# Tuning a nanobody against a DUF2922 protein

The target is a DUF2922 domain-containing protein from Lactobacillaceae, possibly just one domain of it. The binding site spans helix, strand and loop residues.

Target sequence: MKQLQMSFNNNEGKKTNLVLAEVKQDLDAETVKGAMQQLTDSQLFIKDGVSLYAEVLGAKYVERIVTEVFETPATA

Starting nanobody (VHH), numbered sequentially along its chain: QVQLQESGGGLVQAGGSLRLSCAASGSDFSILADGWYRQAPGKEREFVAAIASDGITNYADSVKGRFTISRDNAKNTVYLQMNSLKPEDTAVYYCAVIAIHPPRSLYWGQGTQVTVSS

Predicted structure:
Amino acid sequence: MKQLQMSFNNNEGKKTNLVLAEVKQDLDAETVKGAMQQLTDSQLFIKDGVSLYAEVLGAKYVERIVTEVFETPATA
Amino acid sequence: QVQLQESGGGLVQAGGSLRLSCAASGSDFSILADGWYRQAPGKEREFVAAIASDGITNYADSVKGRFTISRDNAKNTVYLQMNSLKPEDTAVYYCAVIAIHPPRSLYWGQGTQVTVSS
Repeated sequence: MKQLQMSFNNNEGKKTNLVLAEVKQDLDAETVKGAMQQLTDSQLFIKDGVSLYAEVLGAKYVERIVTEVFETPATA
Repeated sequence: QVQLQESGGGLVQAGGSLRLSCAASGSDFSILADGWYRQAPGKEREFVAAIASDGITNYADSVKGRFTISRDNAKNTVYLQMNSLKPEDTAVYYCAVIAIHPPRSLYWGQGTQVTVSS
């Protein structure tokens, strides 16, 4: 299952990510952008004068694939 | 459609504690952030606390150190633990949710009364 990584700039130009681990896998761009814009407009996460989610940058589905190169068998 | 069910309000003496709950239900939604607001009689609604889906929190200065926001992802429920309550905390408390769910992204609860007697 892929995670949804939503990227924002804070109001100092630094990138902040918001990641959903359990999410519908086929969301369209308009739906995701609309929710991200609502978070930006809410200003809920202002810390020390810095708005963490000030500008929507984009969103992507991300998965981590671990391919085993080897595993040492346990010795009895 | 996302529906919010608030609970846990009531009457408590100053110095006491209450825990508010806000359970989100519906289909095909994912929560980005949860928040609590409050409105006392004759005052504007004010921010209390918020939690993002990744666990980042924010609190109003007036409640820092006394209130704790948390979420149970399996139940889609946000909690507000309110300790060391003061009479000035008396208000109707509203749960708000920002979710991925077309056509709307912002949902509000109907409010729960918290009354703190001196």

Every structure and binding outcome here is computed rather than measured.

Initially, the binder's CDR1 meets target M6, L18, L20, A35 and F45. CDR2 lies mainly against the target loop around L44 and F45, and CDR3 follows the target helix from T31 to L39. Each step mutates the parent, meaning the best binder so far, and is judged against it.

## Step 1: H101T and P102Q

Q: What's the binding verdict on H101T with P102Q?

A: Favorable: stronger binding is predicted. In CDR3, P102 only rests against target T31, whereas Q102 hydrogen-bonds to it. T101 grazes the same residue, where H101 has no steady contact, and binder I100 gains target V32. Pairing an amide with the threonine plausibly helps, though neither mutation is tested alone. Both carry forward.

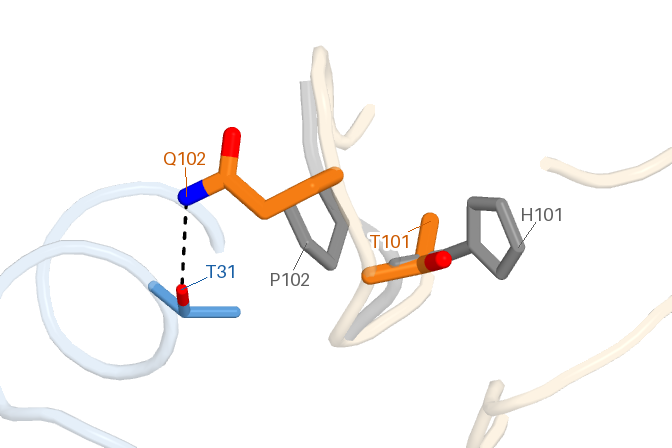
P102Q and H101T beside target T31, with old side chains gray, new ones orange and target residues blue. Dashes in these pictures mark polar contacts in a single prediction; the text counts only contacts that most of the models share.

## Step 2: L32M and A52L

Q: Could you help me check whether the L32M, A52L version binds better than the parent?

A: It is predicted to be a much poorer binder. In CDR1, M32 trades target L20 for M36 and L39. In CDR2, A52 touches only target F45, while L52 also reaches L18, L39 and Y53. With both new side chains converging on target L39, crowding is a possible cause. The parent stays.

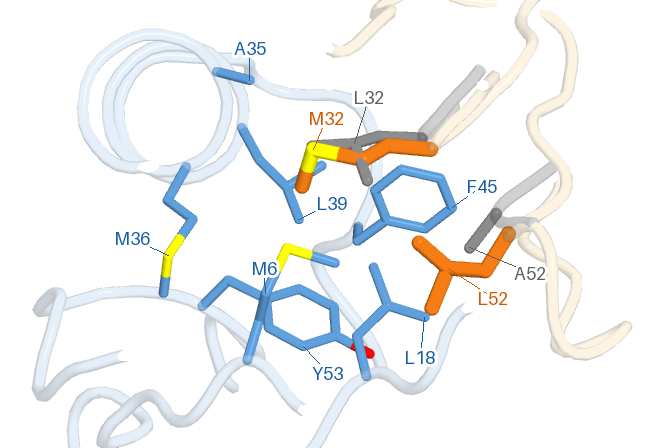
L32M and A52L among target M6, L18, M36, L39 and F45.

## Step 3: S53I and I56F

Q: Is there any binding benefit from S53I with I56F?

A: No real benefit or harm is predicted. In CDR2, I53 packs against target L18 and L20, which serine only brushes. F56 keeps isoleucine's contact with target L52 and adds F45 and K47. These extra contacts bring no evident gain, and neither mutation is kept.

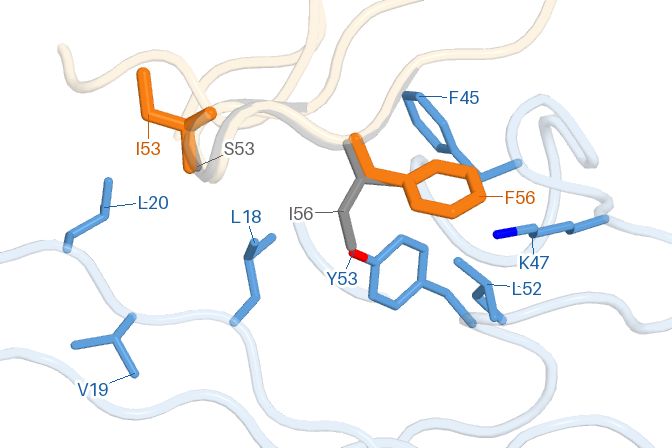
I56F and S53I near target L18, L20, F45, K47 and L52.

## Step 4: S53D and I100D

Q: Would S53D with I100D be considered affinity-maturing?

A: No, predicted affinity erodes sharply. The parent's I100, in CDR3, nestles among target M6, L27, T31, V32 and A35, and D100 retains only L27. D53 settles against target L20. Placing carboxylates on these greasy surfaces probably costs more than binder S30 recovers through a new hydrogen bond to the target E22 backbone. The pair is dropped.

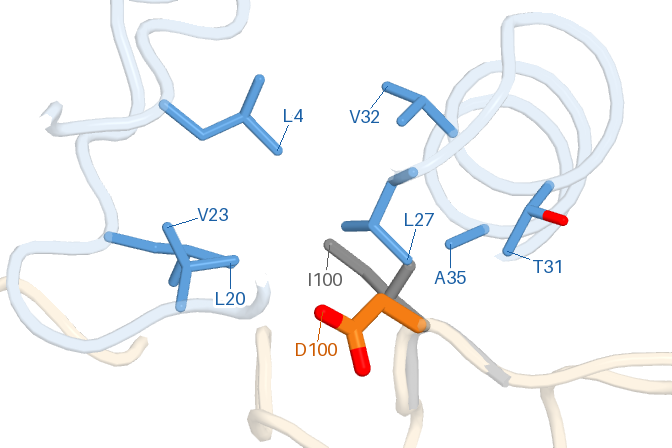
I100D with target L27, T31, V32 and A35.

## Step 5: S30L and L106P

Q: Should I expect S30L with L106P to boost binding?

A: No, expect a steep decline. In CDR1, L30 firms up serine's faint contacts with target L20 and V23. In CDR3, however, P106 all but loses leucine's hold on target Q38, and binder S105 loses its packing and its hydrogen bond to the target A35 backbone. Proline may distort this end of the loop. The parent stands.

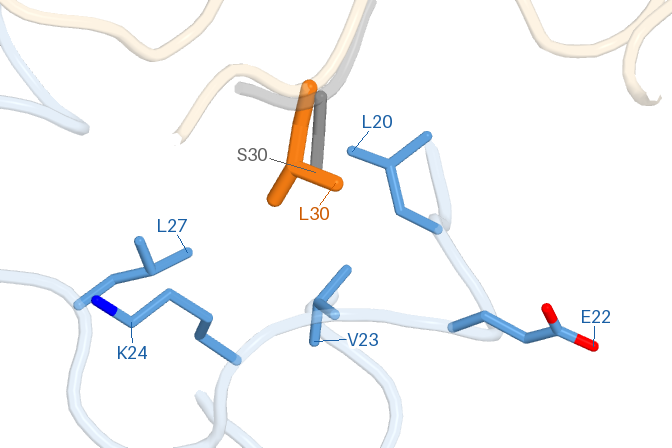
S30L beside target L20, V23 and L27.

## Step 6: D54E and I98L

Q: If the D54E, I98L variant were built, would it beat the parent?

A: Probably not; it is predicted to fall far short. In CDR2, E54 keeps aspartate's contact with target L18 and adds a hydrogen bond to the V19 backbone. In CDR3, L98 meets target Q38 and L39 just as isoleucine does, though binder L106 loses Q38. The contacts hardly explain so large a drop. Both mutations are discarded.

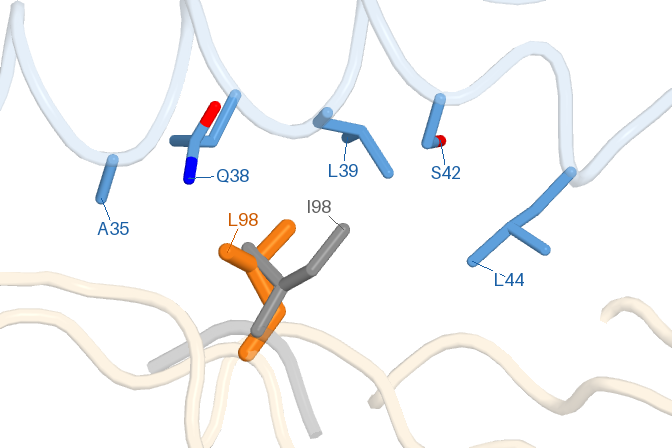
I98L near target Q38, L39 and L44.

## Step 7: A33Y and I56P

Q: How does binding fare with A33Y and I56P?

A: Unfavorably: much weaker binding is predicted. In CDR1, Y33 extends beyond alanine's partner, target F45, to L39 and Y53. P56 gives up target L52, while binder A50 loses target L44 and binder A52 loses target F45. The bulky ring, the proline or both may push CDR2 off the target loop. The parent is retained.

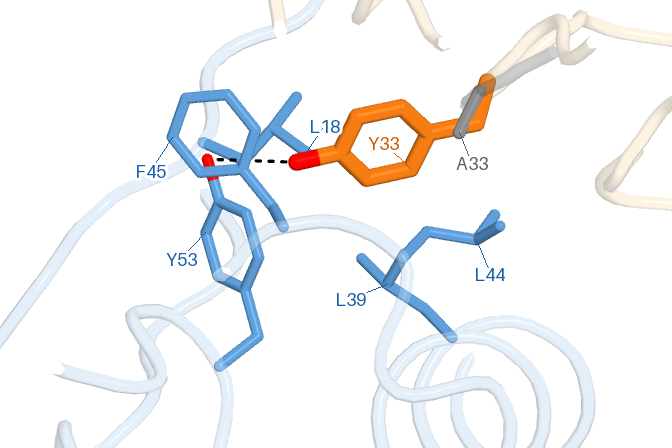
A33Y among target L39, F45 and Y53.

## Step 8: A52F and I100Y

Q: Is the A52F, I100Y version a better binder than the parent?

A: No, it is modelled as a far poorer one. F52 adds target L39 and Y53 to alanine's contact with F45. Y100 gains target L4 and L20 but loses T31, and binder D28 forms a salt bridge with target K24. Meanwhile, binder L32 loses target L20, and binder A50 and N58 lose their packing and hydrogen bond, respectively, with target L44. The rings seem to displace existing contacts, and neither is kept.

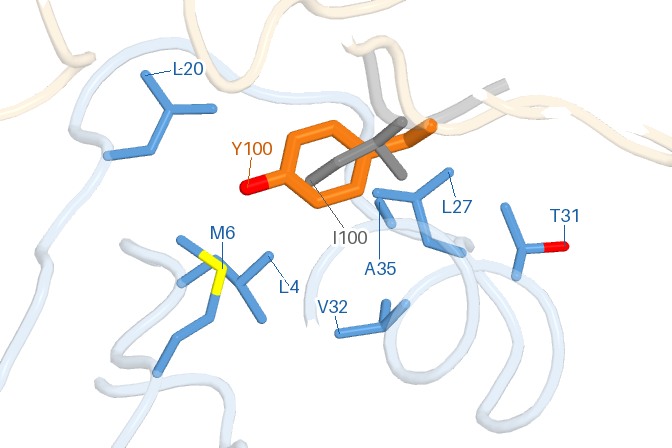
I100Y among target L4, M6, L20, L27, V32 and A35.

## Step 9: I98G and S105T

Q: Does binding gain anything from I98G with S105T?

A: Nothing; the pair is a major predicted liability. In the parent, I98 covers target Q38 and L39, and S105 sits against target A35 and Q38. The variant cannot be placed on the target with confidence, so its contacts are unknown. Glycine may remove an anchor and loosen CDR3. The parent stays.

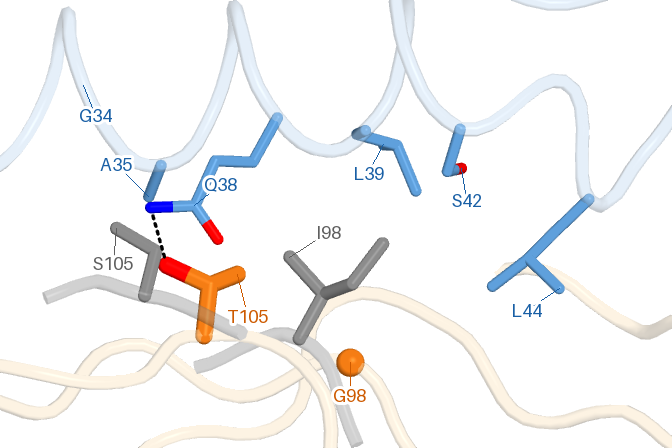
S105T and I98G with target A35, Q38 and L39.

## Step 10: S30I and I56T

Q: Do S30I and I56T mature affinity?

A: No, predicted affinity stays about flat. I30 packs on target V23 and L27, where serine offers little, but T56 only skims target F45 and L52. Binder D28 gains a salt bridge to target K24, while binder L32 loses target L20. Gains and losses may cancel, and the parent is unchanged.

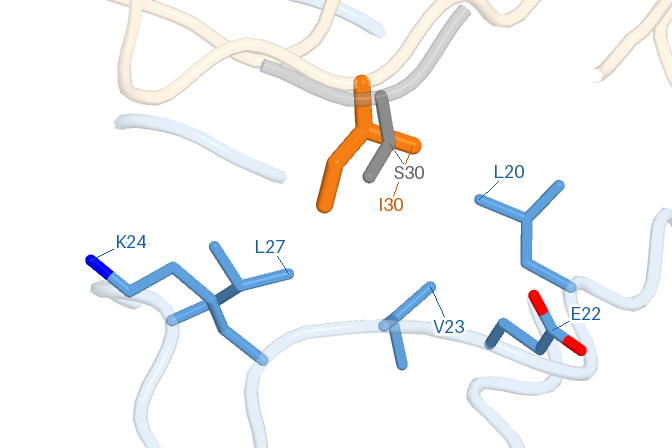
S30I beside target V23, K24 and L27.

## Step 11: D28M and A99P

Q: Is a boost likely from D28M with A99P?

A: No, a large decline is expected. In CDR1, M28 loses aspartate's glancing contact with target K24. P99, like alanine, hardly meets target A35, yet binder I100 loses target V32 and A35, and binder Q102 loses its hydrogen bond to target T31. Proline may reshape CDR3 and shift these neighbors. Neither mutation carries forward.

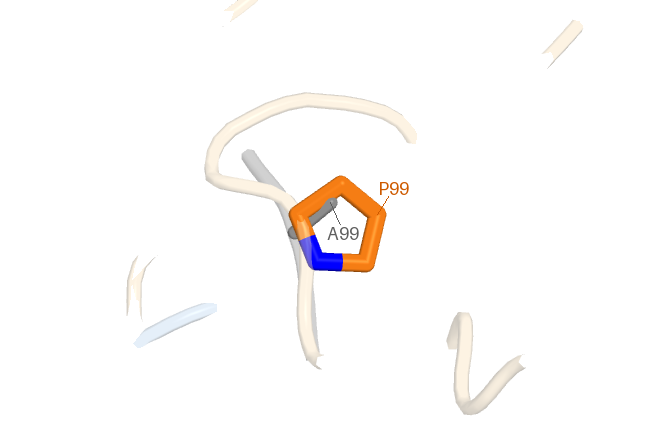
A99P, with no target residue near enough to be drawn.

## Step 12: D54G and S105P

Q: Would a nanobody built with D54G and S105P outdo the parent?

A: Most likely, yes, by prediction. G54 gives up aspartate's contact with target L18. P105 loses serine's hydrogen bond to the target A35 backbone but packs on target G34 as well as A35 and Q38. A compact ring may suit the flat helix surface at that glycine, and removing a charge beside target L18 could also help. Both enter the new parent.

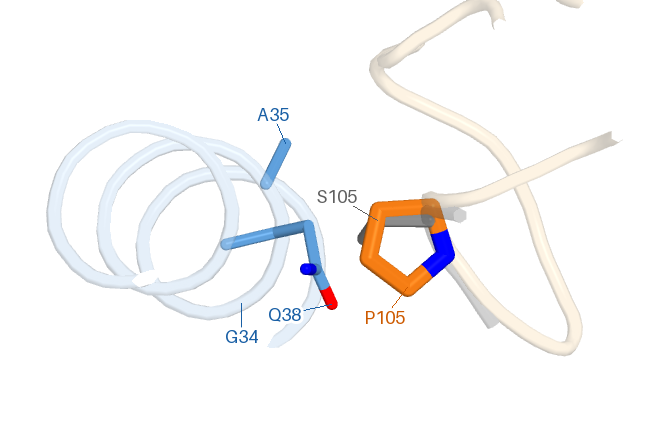
S105P against target G34, A35 and Q38.

## Step 13: S30G and P105I

Q: What's the verdict on S30G with P105I?

A: Unfavorable: predicted binding is far weaker. G30 keeps only a trace of contact with target L20, shedding serine's light touches on E22, V23 and K24. I105 meets the same target G34, A35 and Q38 as proline. The contacts explain little, though both mutations could make their loops floppier. The parent holds.

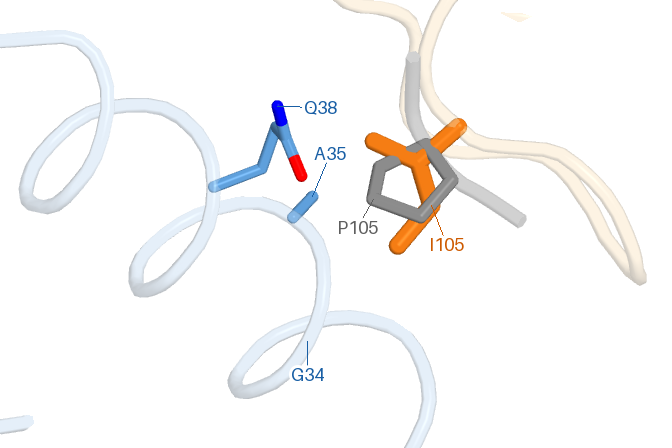
P105I against target G34, A35 and Q38.

## Step 14: A52L and I100W

Q: Could you check whether the A52L, I100W version improves on the parent?

A: It is predicted to bind much more poorly. L52 again spreads from target F45 to L18, L39 and Y53, and W100 gains target L4 but loses T31. Binder Q102 picks up target D28 and E30, but binder L32 loses target M6 and L20, and binder A33 loses target F45. As in step 8, added bulk appears to disturb the fit. Both are dropped.

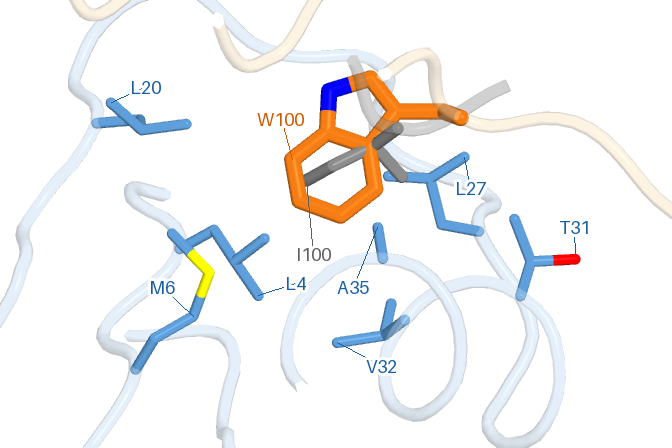
I100W among target L4, M6, L27, V32 and A35.

## Step 15: S30W and T57W

Q: Any binding benefit from S30W with T57W?

A: Yes, a benefit is predicted. W30 lies against target V23, K24 and L27, replacing serine's faint contacts. In CDR2, W57 only brushes target F45, as threonine does, along with K47. Binder I100 loses target M6. The broad indole at 30 may suit the nonpolar side chains and lysine stem there, but its effect cannot be separated from that of T57W. Both carry forward.

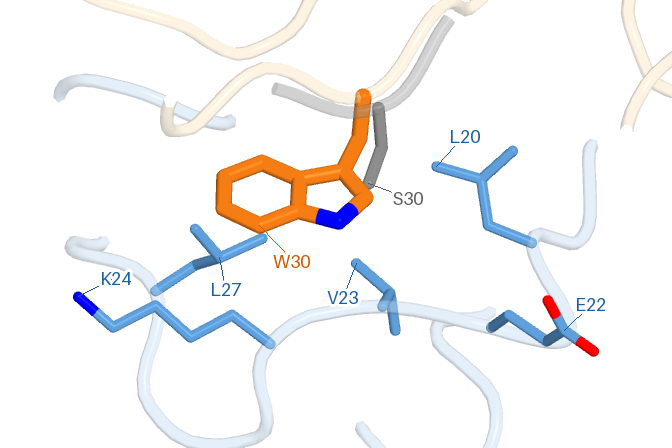
S30W beside target V23, K24 and L27.

## Step 16: A33H and I56T

Q: Would A33H with I56T count as affinity maturation?

A: No, computed affinity falls steeply. H33 adds target L39 to alanine's contact with F45, and T56 keeps target L52 while adding F45. Since I56T appears in the neutral pair of step 10, suspicion falls on histidine, which may be too large and polar for this spot. The parent stays.

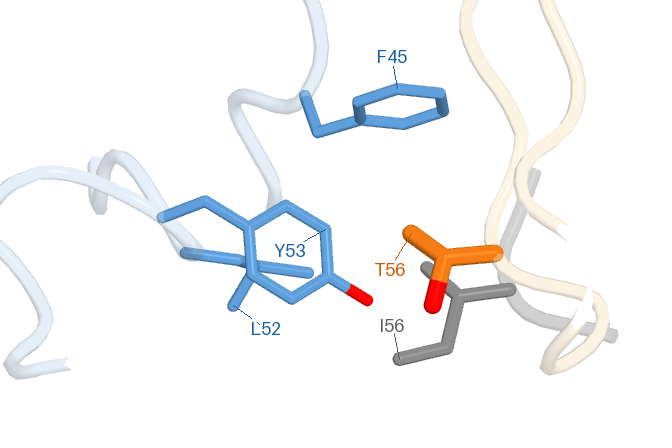
I56T near target F45, L52 and Y53.

## Step 17: I56L and P105T

Q: Should I expect stronger binding from I56L with P105T?

A: No, expect a decline. L56 reaches target F45 and Y53 in addition to L52. T105 hydrogen-bonds to target Q38 but loses proline's contact with G34, and binder I100 loses target V32. The new bond may not make up for a looser fit along the helix. Neither mutation is kept.

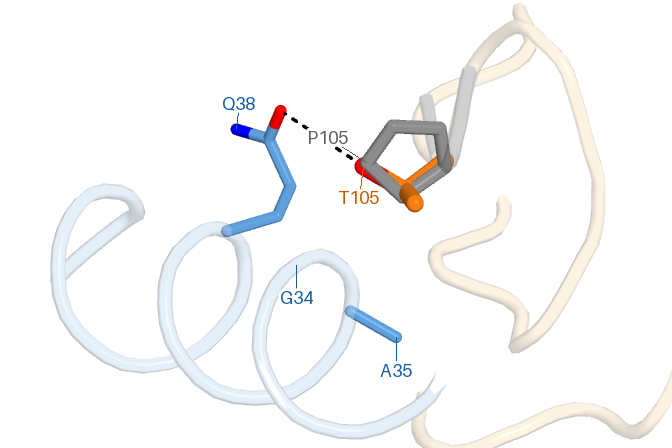
P105T with target G34, A35 and Q38.

## Step 18: S53E and L106D

Q: Assuming the S53E, L106D variant were built, would it beat the parent?

A: Probably not; the prediction puts it far behind. E53 presses a charged side chain against target L18 and L20, which serine merely grazes, and D106 abandons leucine's contact with target Q38. Binder W30 also loses target L27, and binder I100 loses target T31 and V32. Poorly placed charge and lost packing probably both contribute. The parent remains.

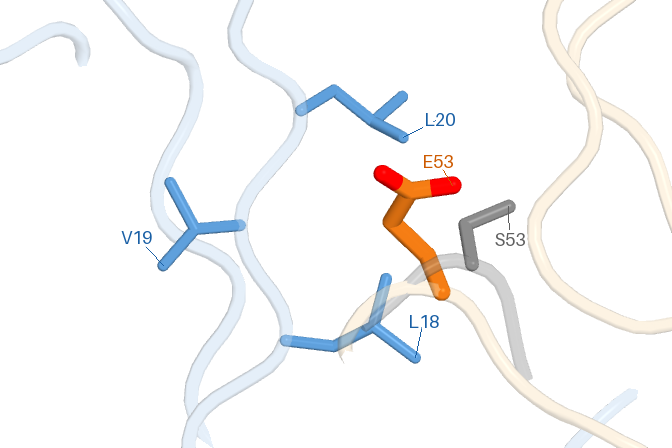
S53E beside target L18, V19 and L20.

## What this target wants

The best design comes from step 15 and carries S30W, D54G, T57W, H101T, P102Q and S105P. It is predicted to bind far better than the starting nanobody, with a confidently modelled interface.

Final sequence: QVQLQESGGGLVQAGGSLRLSCAASGSDFWILADGWYRQAPGKEREFVAAIASGGIWNYADSVKGRFTISRDNAKNTVYLQMNSLKPEDTAVYYCAVIAITQPRPLYWGQGTQVTVSS

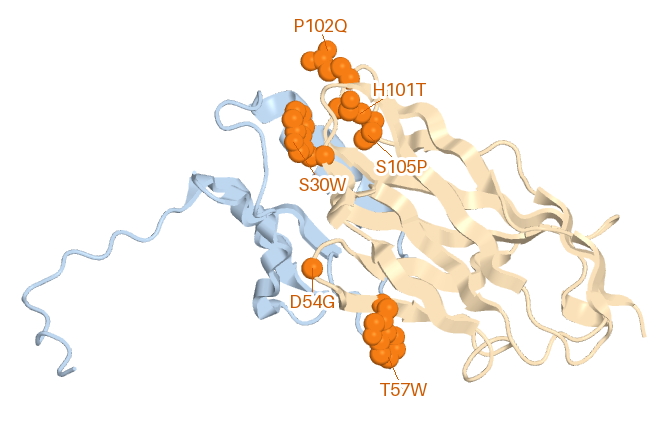
The final complex, with the target pale blue, the binder pale orange and side chains that differ from the start as orange spheres.

Because mutations come in pairs, preferences at single positions are inferences. The predictions favor a closely fitted, mostly nonpolar interface. Along the target helix, they favor the branched binder residues I98 on target Q38 and L39, I100 on target L27, T31, V32 and A35, and L106 on target Q38. Binder P105 supplies a compact ring over target G34, and binder Q102 a hydrogen bond to target T31.

In CDR1, the favored arrangement has aliphatic L32 against target M6, L18, L20 and A35, and aromatic W30 over target V23, K24 and L27. Around target L44 and F45, it keeps the binder's small A33, A50 and A52, its framework aromatics Y37 and F47, and N58, which hydrogen-bonds to the target L44 backbone. Binder I56 covers target L52, though this position appears to tolerate phenylalanine or threonine.

The predictions disfavor pairs that enlarge binder positions 33, 52 or 100, put acids at 53, 100 or 106, or introduce proline at 56, 99 or 106. They also disfavor those that replace I98 or P105. Touching more of this target is not enough, especially when existing contacts are displaced.